# Interface edits in a minibinder designed against Naa20

## The starting design and its placement

The starting design is a 76-residue minibinder that lays a β-sheet against helices and loops of Naa20, the catalytic subunit of the eukaryotic N-terminal acetyltransferase B complex. All structures are computer models, and the effects on binding are predicted by evaluating them, with nothing measured.

Target sequence: MTDTRKFKATDLFSFNNINLDPLTETFNISFYLSYLNKWPSLCVVQESDLSDPTLMGYIMGKSEGTGKEWHTHVTAITVAPNSRRLGLARTMMDYLETVGNSENAFFVDLFVRASNALAIDFYKGLGYSVYRRVIGYYSNPHGKDEDSFDMRKPLSRDVNRESIRENGENFKCSPADVSF

Starting binder sequence: MIEVKKYTKGNQAIYEASLDGITLVLFAYRNPKTGEYQYQIGTLKEPEDSDEELKKEKKDILKEKFEEIKKELENQ

Predicted structure:
Amino acid sequence: MTDTRKFKATDLFSFNNINLDPLTETFNISFYLSYLNKWPSLCVVQESDLSDPTLMGYIMGKSEGTGKEWHTHVTAITVAPNSRRLGLARTMMDYLETVGNSENAFFVDLFVRASNALAIDFYKGLGYSVYRRVIGYYSNPHGKDEDSFDMRKPLSRDVNRESIRENGENFKCSPADVSF
Amino acid sequence: MIEVKKYTKGNQAIYEASLDGITLVLFAYRNPKTGEYQYQIGTLKEPEDSDEELKKEKKDILKEKFEEIKKELENQ
């Protein structure tokens, strides 16, 4: 099985193996280190639990907003290809939601490619629903930019489910509109 | 006193340098074909107290330590 523990700076050695390209502009340690500094409880890894541990996946999140916009955001979630079908993504999402509830967050949100039907169905199975469509959220260097869905799940504090809406995919916005 | 912890894996190294509750990280990558280094620096830990001038002074001291480390790496 796997062990969940806090993400630490030396995990960046293994992070390159998961993401496969340390020389791209997307590999910026300051981004990851700032999360470890600001939101250490929302940054965890899954390790193999019996021998020389290897990273099997990770989740990185943040908390932001005020009032009823105080929420937990899933910034990144990754499962290594050879560790899939073990329920690790569900485990990490459950963990992050538990931390969100302990911080009195109103909801959890995340962005997913609008074309990624498998991920959308996975998140719907966890109780997430589409809140809005963000036009051109994902850049494609060799093609057309792709829209994201902003998906939300209300947490225990949101007793009246005010943080979600029906037919959210019909509400379009720009990437600039998703700041808090 | 500056405390430095060094970790290595292959052509990569991480240095965690700490002073008075502030920890900076130097990430070093050596290109195996050319021997040239690339570096990134980030803040891993700093006090929630917001005396920004004092924090800047300590970060500058830690960055100066990283310049020494870079010179040592490049002279190998």
């Amino acid at each position: 099985m796997t062990d969940t523990r806090k993400f630490k700076a030396t995990d960046l050695f293994s992070f390159n193996n998961i993401n496969l390209d340390p020389l791209t502009e997307t590999f910026n340690i300051s981004f990851y280190l700032s999360y470890l500094n600001k939101w250490p409880s929302l940054c965890v890894v899954q390790e193999s639990d019996l021998s020389d541990p290897t990273l099997m996946g990770y989740i990185m999140g943040k908390s932001e907003g005020t009032g009823k916009e105080w929420h937990t955001h899933v910034t990144a979630i990754t499962v290594a290809p050879n560790s899939r079908r073990l329920g690790l993504a569900r485990t990490m999402m459950d963990y992050l939601e538990t931390v969100g509830n302990s911080e009195n967050a109103f909801f959890v949100d995340l962005f997913v490619r609008a074309s990624n039907a498998l991920a959308i169905d996975f998140y719907k199975g966890l109780g997430y629903s589409v809140y809005r469509r963000v036009i051109g959220y994902y850049s494609n260097p060799h093609g057309k930019d792709e829209d994201s869905f902003d998906m939300r799940k209300p947490l225990s504090r949101d007793v009246n489910r005010e943080s979600i809406r029906e037919n959210g995919e019909n509400f379009k916005c720009s990437p600039a509109d998703v700041s808090f | 006193m500056i405390e430095v912890k060094k970790y290595t894996k292959g052509n990569q190294a991480i240095y965690e340098a700490s002073l008075d509750g502030i920890t900076l990280v130097l990430f070093a990558y050596r290109n195996p074909k050319t021997g040239e280094y690339q570096y990134q620096i980030g803040t891993l830990k700093e006090p929630e107290d917001s005396d920004e001038e004092l924090k800047k002074e300590k970060k500058d001291i830690l960055k100066e330590k990283f310049e020494e480390i870079k010179k040592e790496l490049e002279n190998q």

On binder strands 1 and 2, Tyr7, Lys9, Gln12 and Ile14 gather around target Phe13. Tyr7 also meets target Thr10, and Gln12 hydrogen-bonds to target Asn16. On strand 3, Val25, Phe27 and Tyr29 rest against target Leu33, Ile29 and Leu23, respectively.

On strand 4, Gln40 lies against target Ile29 and hydrogen-bonds to the backbone of target Phe27 and Ile29, while Leu44 contacts target Leu33 and Leu36. The backbones of binder Ile41 and loop residue Glu46 hydrogen-bond to target Ser30 and Asn37, respectively.

Each design is made from and compared with the parent, meaning the best design so far.

## Strand 4 beside target Asn37

T43N gives a poorer predicted binder than the starting design. Threonine and asparagine both only graze target Leu33, Ser34 and Asn37, so the local contacts do not explain the result. Elsewhere, binder Gln12 loses its hydrogen bond to target Asn16, which may contribute.

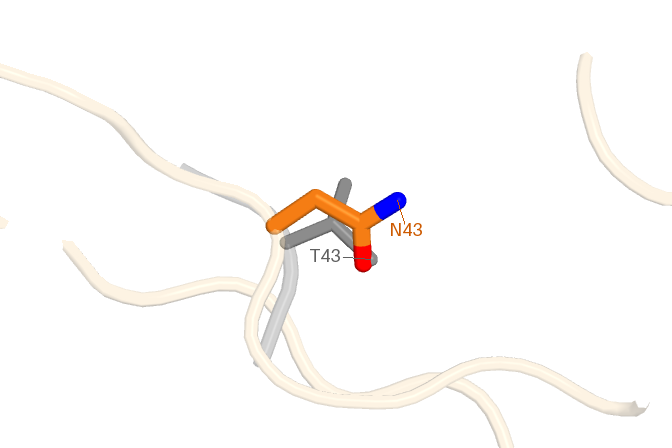
The T43N edit, with no target residue near enough to draw; close-ups show the old side chain in gray, the new one in orange and target residues in blue. Throughout, dashed lines are the polar contacts of just the one model drawn; the description keeps to bonds found in a majority of the models.

The K45F design underperforms in silico. Like the lysine it replaces, the phenylalanine makes only marginal contact with target Asn37, so the edit seems to give up a charge without finding a nonpolar partner for the ring.

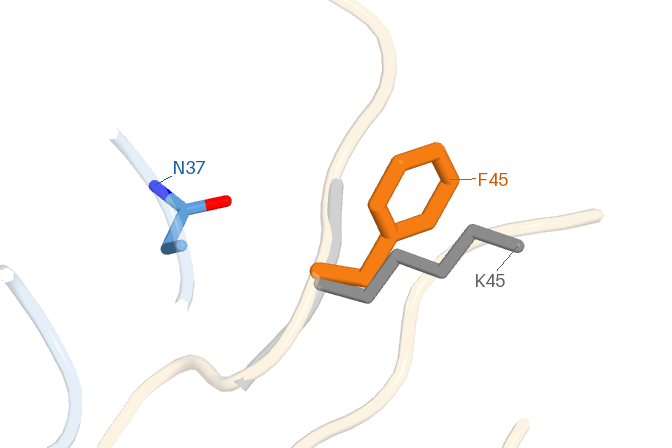
The K45F edit beside target Asn37.

## The sheet facing the target helices

E16R, on strand 2, is predicted to destabilize the complex greatly. The glutamate scarcely reaches target Ala9, and the arginine variant cannot be placed reliably. Charge reversal or added length could be responsible, but the contacts do not settle the question.

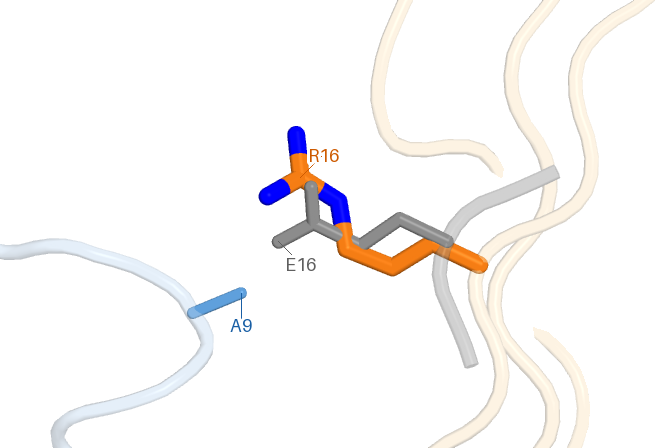
The E16R edit near target Ala9.

With F27Y, the design is far inferior by the score. Binder Phe27 sits against target Ile29 in the parent, whereas the variant's binding mode is uncertain. The added hydroxyl may be difficult to bury in largely nonpolar surroundings.

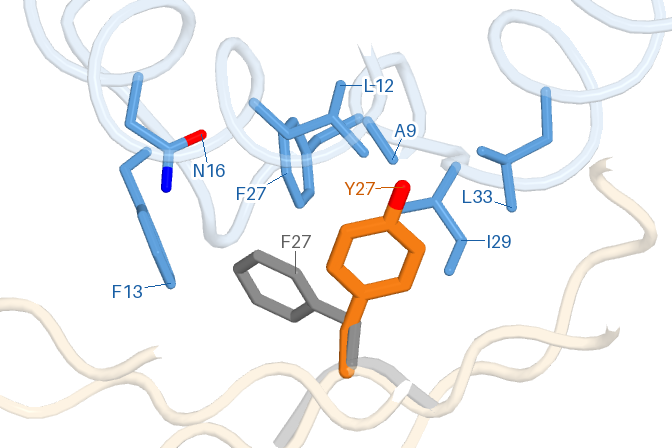
F27Y overlaid on the parent's pose, with target residues including Leu12, Phe13, Phe27 and Ile29.

Combining A13L, T43Y and K45S yields a much poorer predicted binder. In the parent, Ala13 on strand 2 only brushes target Phe13, and the strand 4 residues are similarly peripheral. No dependable pose emerges, and the loss cannot be assigned to one edit.

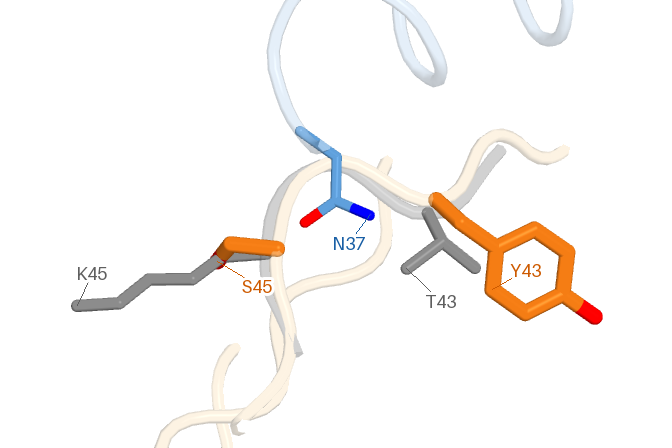
T43Y and K45S overlaid on the parent's pose, beside target Asn37.

F27I underperforms by a wide margin in silico. Isoleucine keeps the position opposite target Ile29 hydrophobic, yet the binder's placement becomes uncertain. Together with the tyrosine result, this suggests that the site favors a flat ring without a polar substituent.

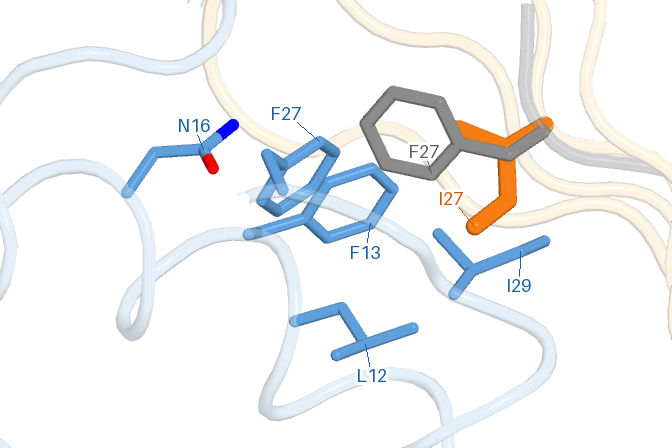
F27I superposed on the parent's pose, with target Leu12, Phe13, Asn16, Phe27 and Ile29.

The design carrying K9R, T43M and K45Y is inferior by the score. Of the replaced residues, only Lys9 makes substantial contact, against target Phe13. Arginine preserves its charge, but without a trustworthy pose or separate edits the cause stays unresolved.

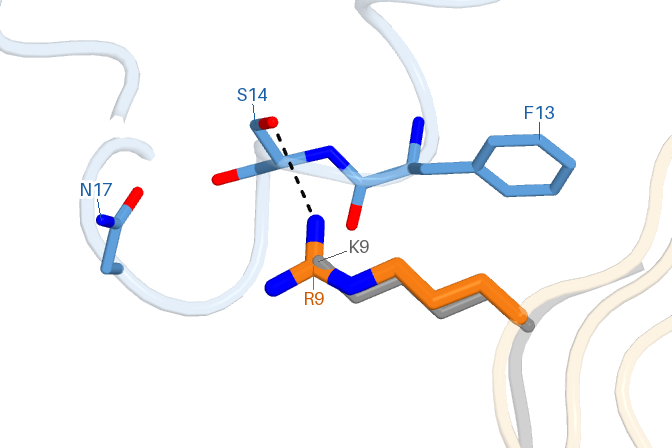
The K9R edit with target Phe13, Ser14 and Asn17.

L44P is predicted to destabilize the complex severely. Leucine covers target Leu33 and Leu36, and the variant has no well-defined placement. Proline shortens the nonpolar reach and lacks a backbone NH, so it probably disturbs both this contact and strand 4 itself.

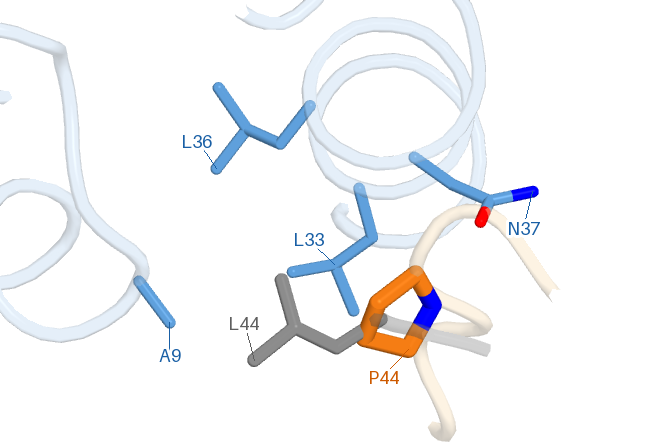
L44P overlaid on the parent's pose, with target Ala9, Leu33, Leu36 and Asn37.

Together, T8Y, A13M and T43I make a far poorer predicted binder. Binder Thr8 and Ala13 skim target Phe13, and Thr43 skims the helix bearing target Leu33. The larger side chains produce no reliable new contacts, and their individual effects are unknown from this design.

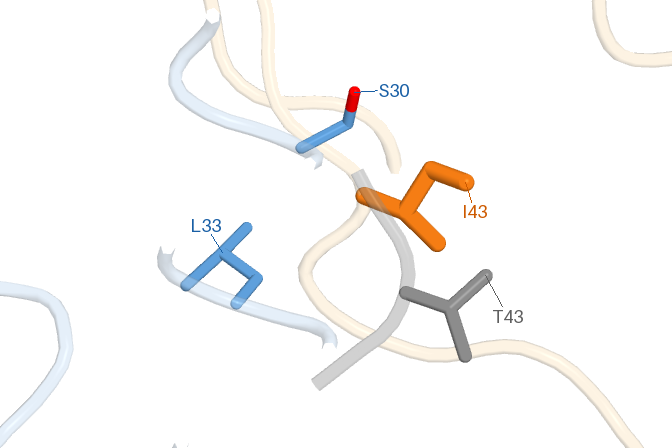
The T43I edit with target Ser30 and Leu33.

G42T, on strand 4, is markedly inferior by the score. Glycine lightly contacts target Ile29, Ser30 and Leu33, while the threonine variant cannot be positioned with confidence. The absence of a side chain may be what lets the strand approach this helix.

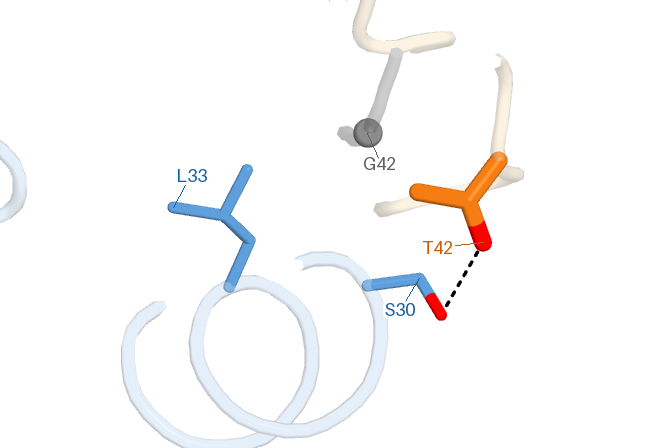
The G42T edit opposite target Ser30 and Leu33.

On its own, T8Y strongly underperforms in silico. A glancing contact from strand 1 to target Phe13 gives way to an uncertain pose, with no evident cause at the interface. This edit could account for the loss in the earlier combination, although its companions there are not thereby shown to be harmless.

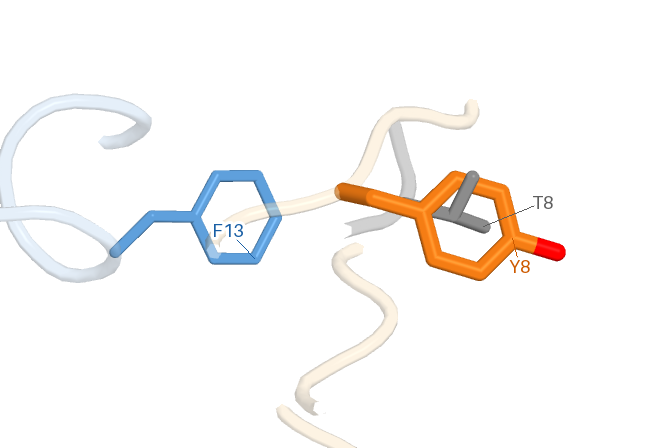
T8Y superposed on the parent's pose, near target Phe13.

The combination of T8K, F27I and Q40G is predicted to destabilize the complex greatly. Besides altering peripheral Thr8, it removes the ring that meets target Ile29 and the amide that bonds to the target backbone, leaving no credible pose. F27I alone already causes a large predicted loss, so the cost of the other edits is unclear. The starting design remains the parent.

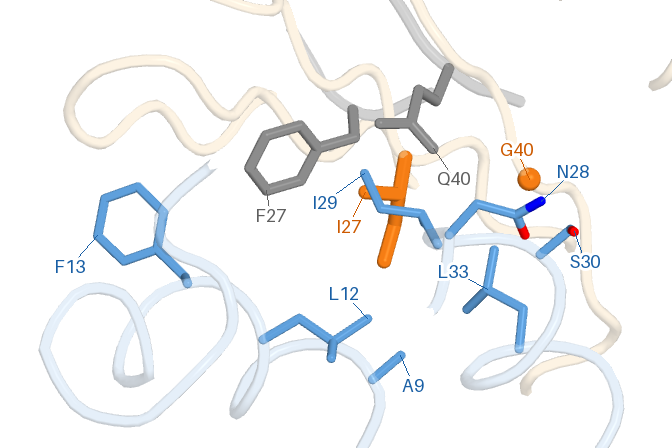
F27I and Q40G among target residues including Phe13, Asn28, Ile29 and Ser30.

## Around target Phe13 and Ile29

I14M gives a better predicted binder and is carried forward. Isoleucine on strand 2 contacts target Phe13, whereas methionine also reaches target Ala9 and Thr10. Binder Phe27 gains contact with target Phe13 as well. The longer, unbranched side chain probably follows the helix surface more closely.

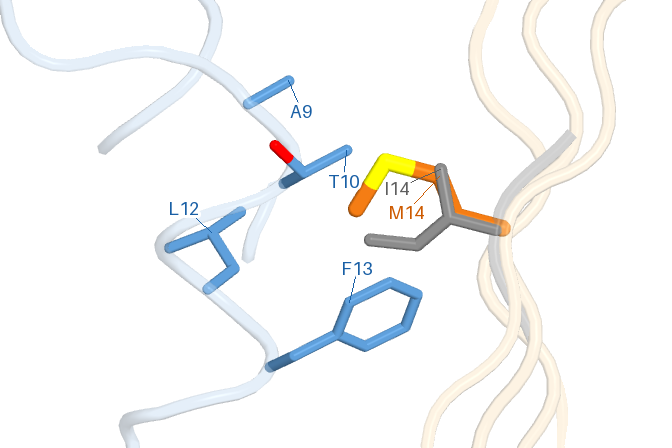
The I14M edit with target Ala9, Thr10, Leu12 and Phe13.

Against this new parent, Q40Y is far inferior by the score. Tyrosine still lies against target Ile29 but loses glutamine's hydrogen bonds to the backbone of target Phe27 and Ile29. Nonpolar contact apparently cannot substitute for a polar partner to these backbone groups.

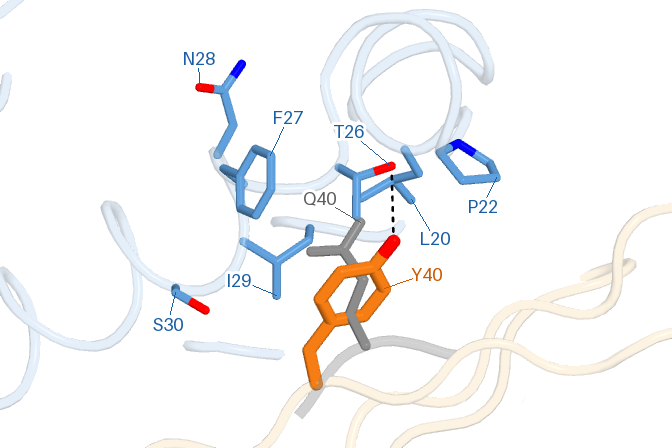
The Q40Y edit among target residues including Thr26, Phe27, Asn28 and Ile29.

Q12I underperforms badly in silico. In the current parent, Gln12 rests on target Phe13 and hydrogen-bonds to its backbone; isoleucine keeps the packing and adds target Leu20, but loses the bond. Binder Lys9 now bonds to that backbone, and binder Tyr29 and Gln38 gain contact with target Leu23 and Pro22, respectively. However, binder Phe27 loses contact with target Phe13, suggesting that the β-branched residue trades central fit for peripheral contacts.

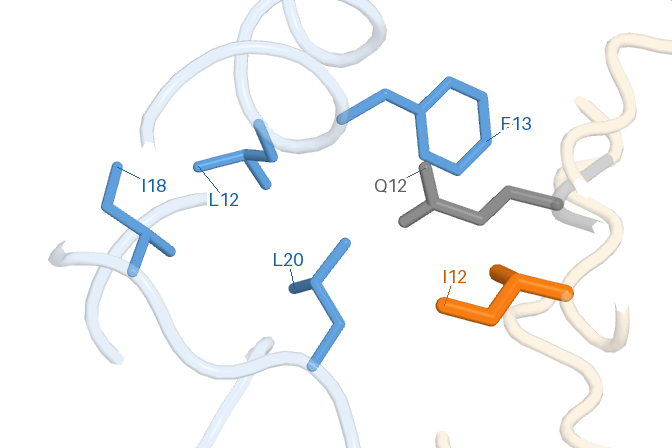
The Q12I edit with target Leu12, Phe13, Ile18 and Leu20.

Q12M is predicted to stabilize the complex and joins I14M in the parent. Methionine also gives up the hydrogen bond while staying against target Phe13, so that loss alone is unlikely to explain the isoleucine result. Here binder Phe27 keeps its contact with target Phe13, Met14 extends to target Leu12, and Tyr29 meets target Leu23. A flexible, unbranched chain may fit without displacing its neighbors.

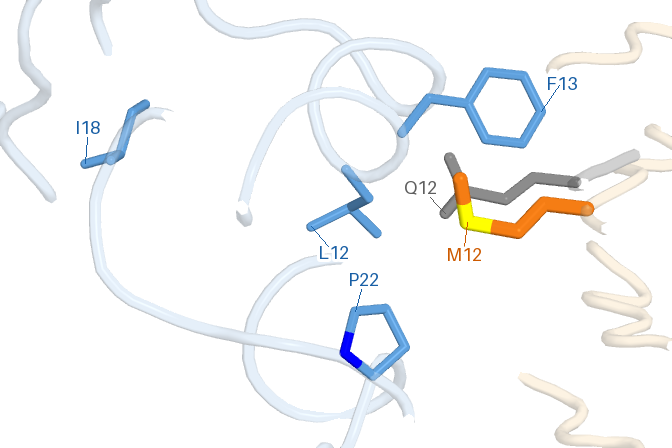
The Q12M edit with target Leu12, Phe13, Ile18 and Pro22.

## The edges at target Asn37 and Leu23

With T43N, K45R and E46D together, the design is superior by the score and becomes the parent. Where Thr43 only grazes target Leu33 and Ser34, Asn43 forms a backbone hydrogen bond to target Asn37. Asp46 retains glutamate's backbone bond to Asn37 and adds one through its shorter side chain. Arg45, like lysine, hardly engages Asn37, and binder Ile41 loses its bond to target Ser30.

Improved hydrogen bonding around Asn37 is a plausible explanation, but no single edit can take the credit. T43N alone is unfavorable in the starting design, so its effect may depend on context or be outweighed here.

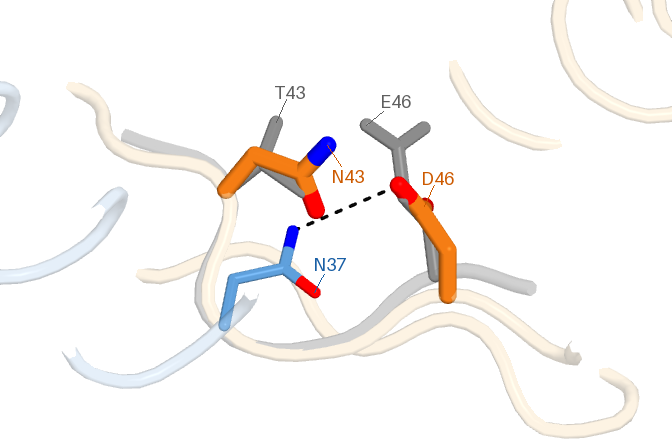
The T43N and E46D edits around target Asn37.

Y29K performs about the same as the parent in silico and is not retained. Tyrosine on strand 3 contacts target Leu23, whereas lysine contacts target Leu20. Binder Met14 loses contact with target Leu12, and binder Phe27 with target Phe27. The new contact may offset these losses, or they may matter little.

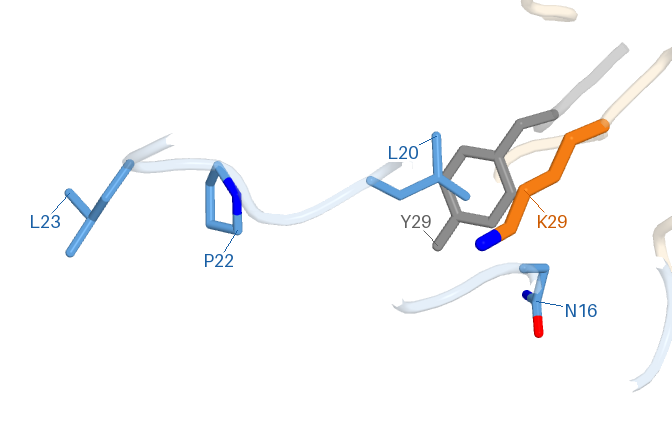
The Y29K edit with target Asn16, Leu20, Pro22 and Leu23.

## The interface as a whole

The best design carries Q12M, I14M, T43N, K45R and E46D. It is a far better predicted binder than the starting design, and its interface is modelled with confidence.

Final binder sequence: MIEVKKYTKGNMAMYEASLDGITLVLFAYRNPKTGEYQYQIGNLRDPEDSDEELKKEKKDILKEKFEEIKKELENQ

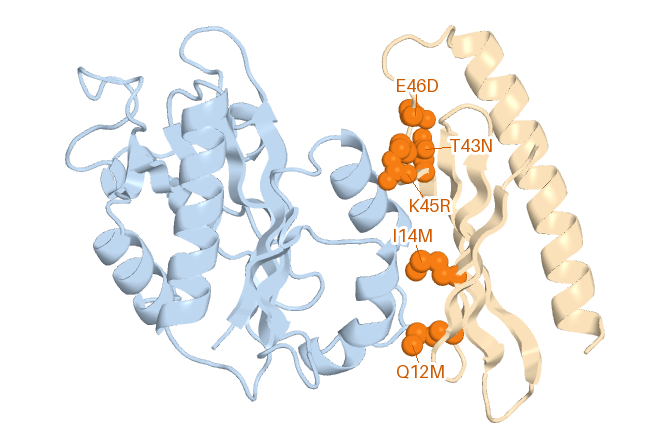
The final complex, with the target in pale blue, the binder in pale orange and side chains that differ from the start as orange spheres.

The predictions favor a largely nonpolar cradle for target Phe13, formed by binder Tyr7 and Lys9, flexible methionines at positions 12 and 14, and phenylalanine at 27. Aliphatic residues extend this surface, with Val25 against target Leu33 and Leu44 now against target Ala9 and Leu36. The favored polar anchors are glutamine at 40, bonding to the backbone of target Phe27 and Ile29, and Asn43 and Asp46 at target Asn37, a pair supported only in combination with Arg45. Binder position 29 accepts either tyrosine or lysine.

On the binder, the predictions disfavor β-branched isoleucine at 12, tyrosine or isoleucine at 27, tyrosine at 40, threonine in place of Gly42 and proline at 44. They also disfavor tyrosine at 8, arginine at 16 and phenylalanine at 45, so a position that makes little contact with this target is not necessarily free to change.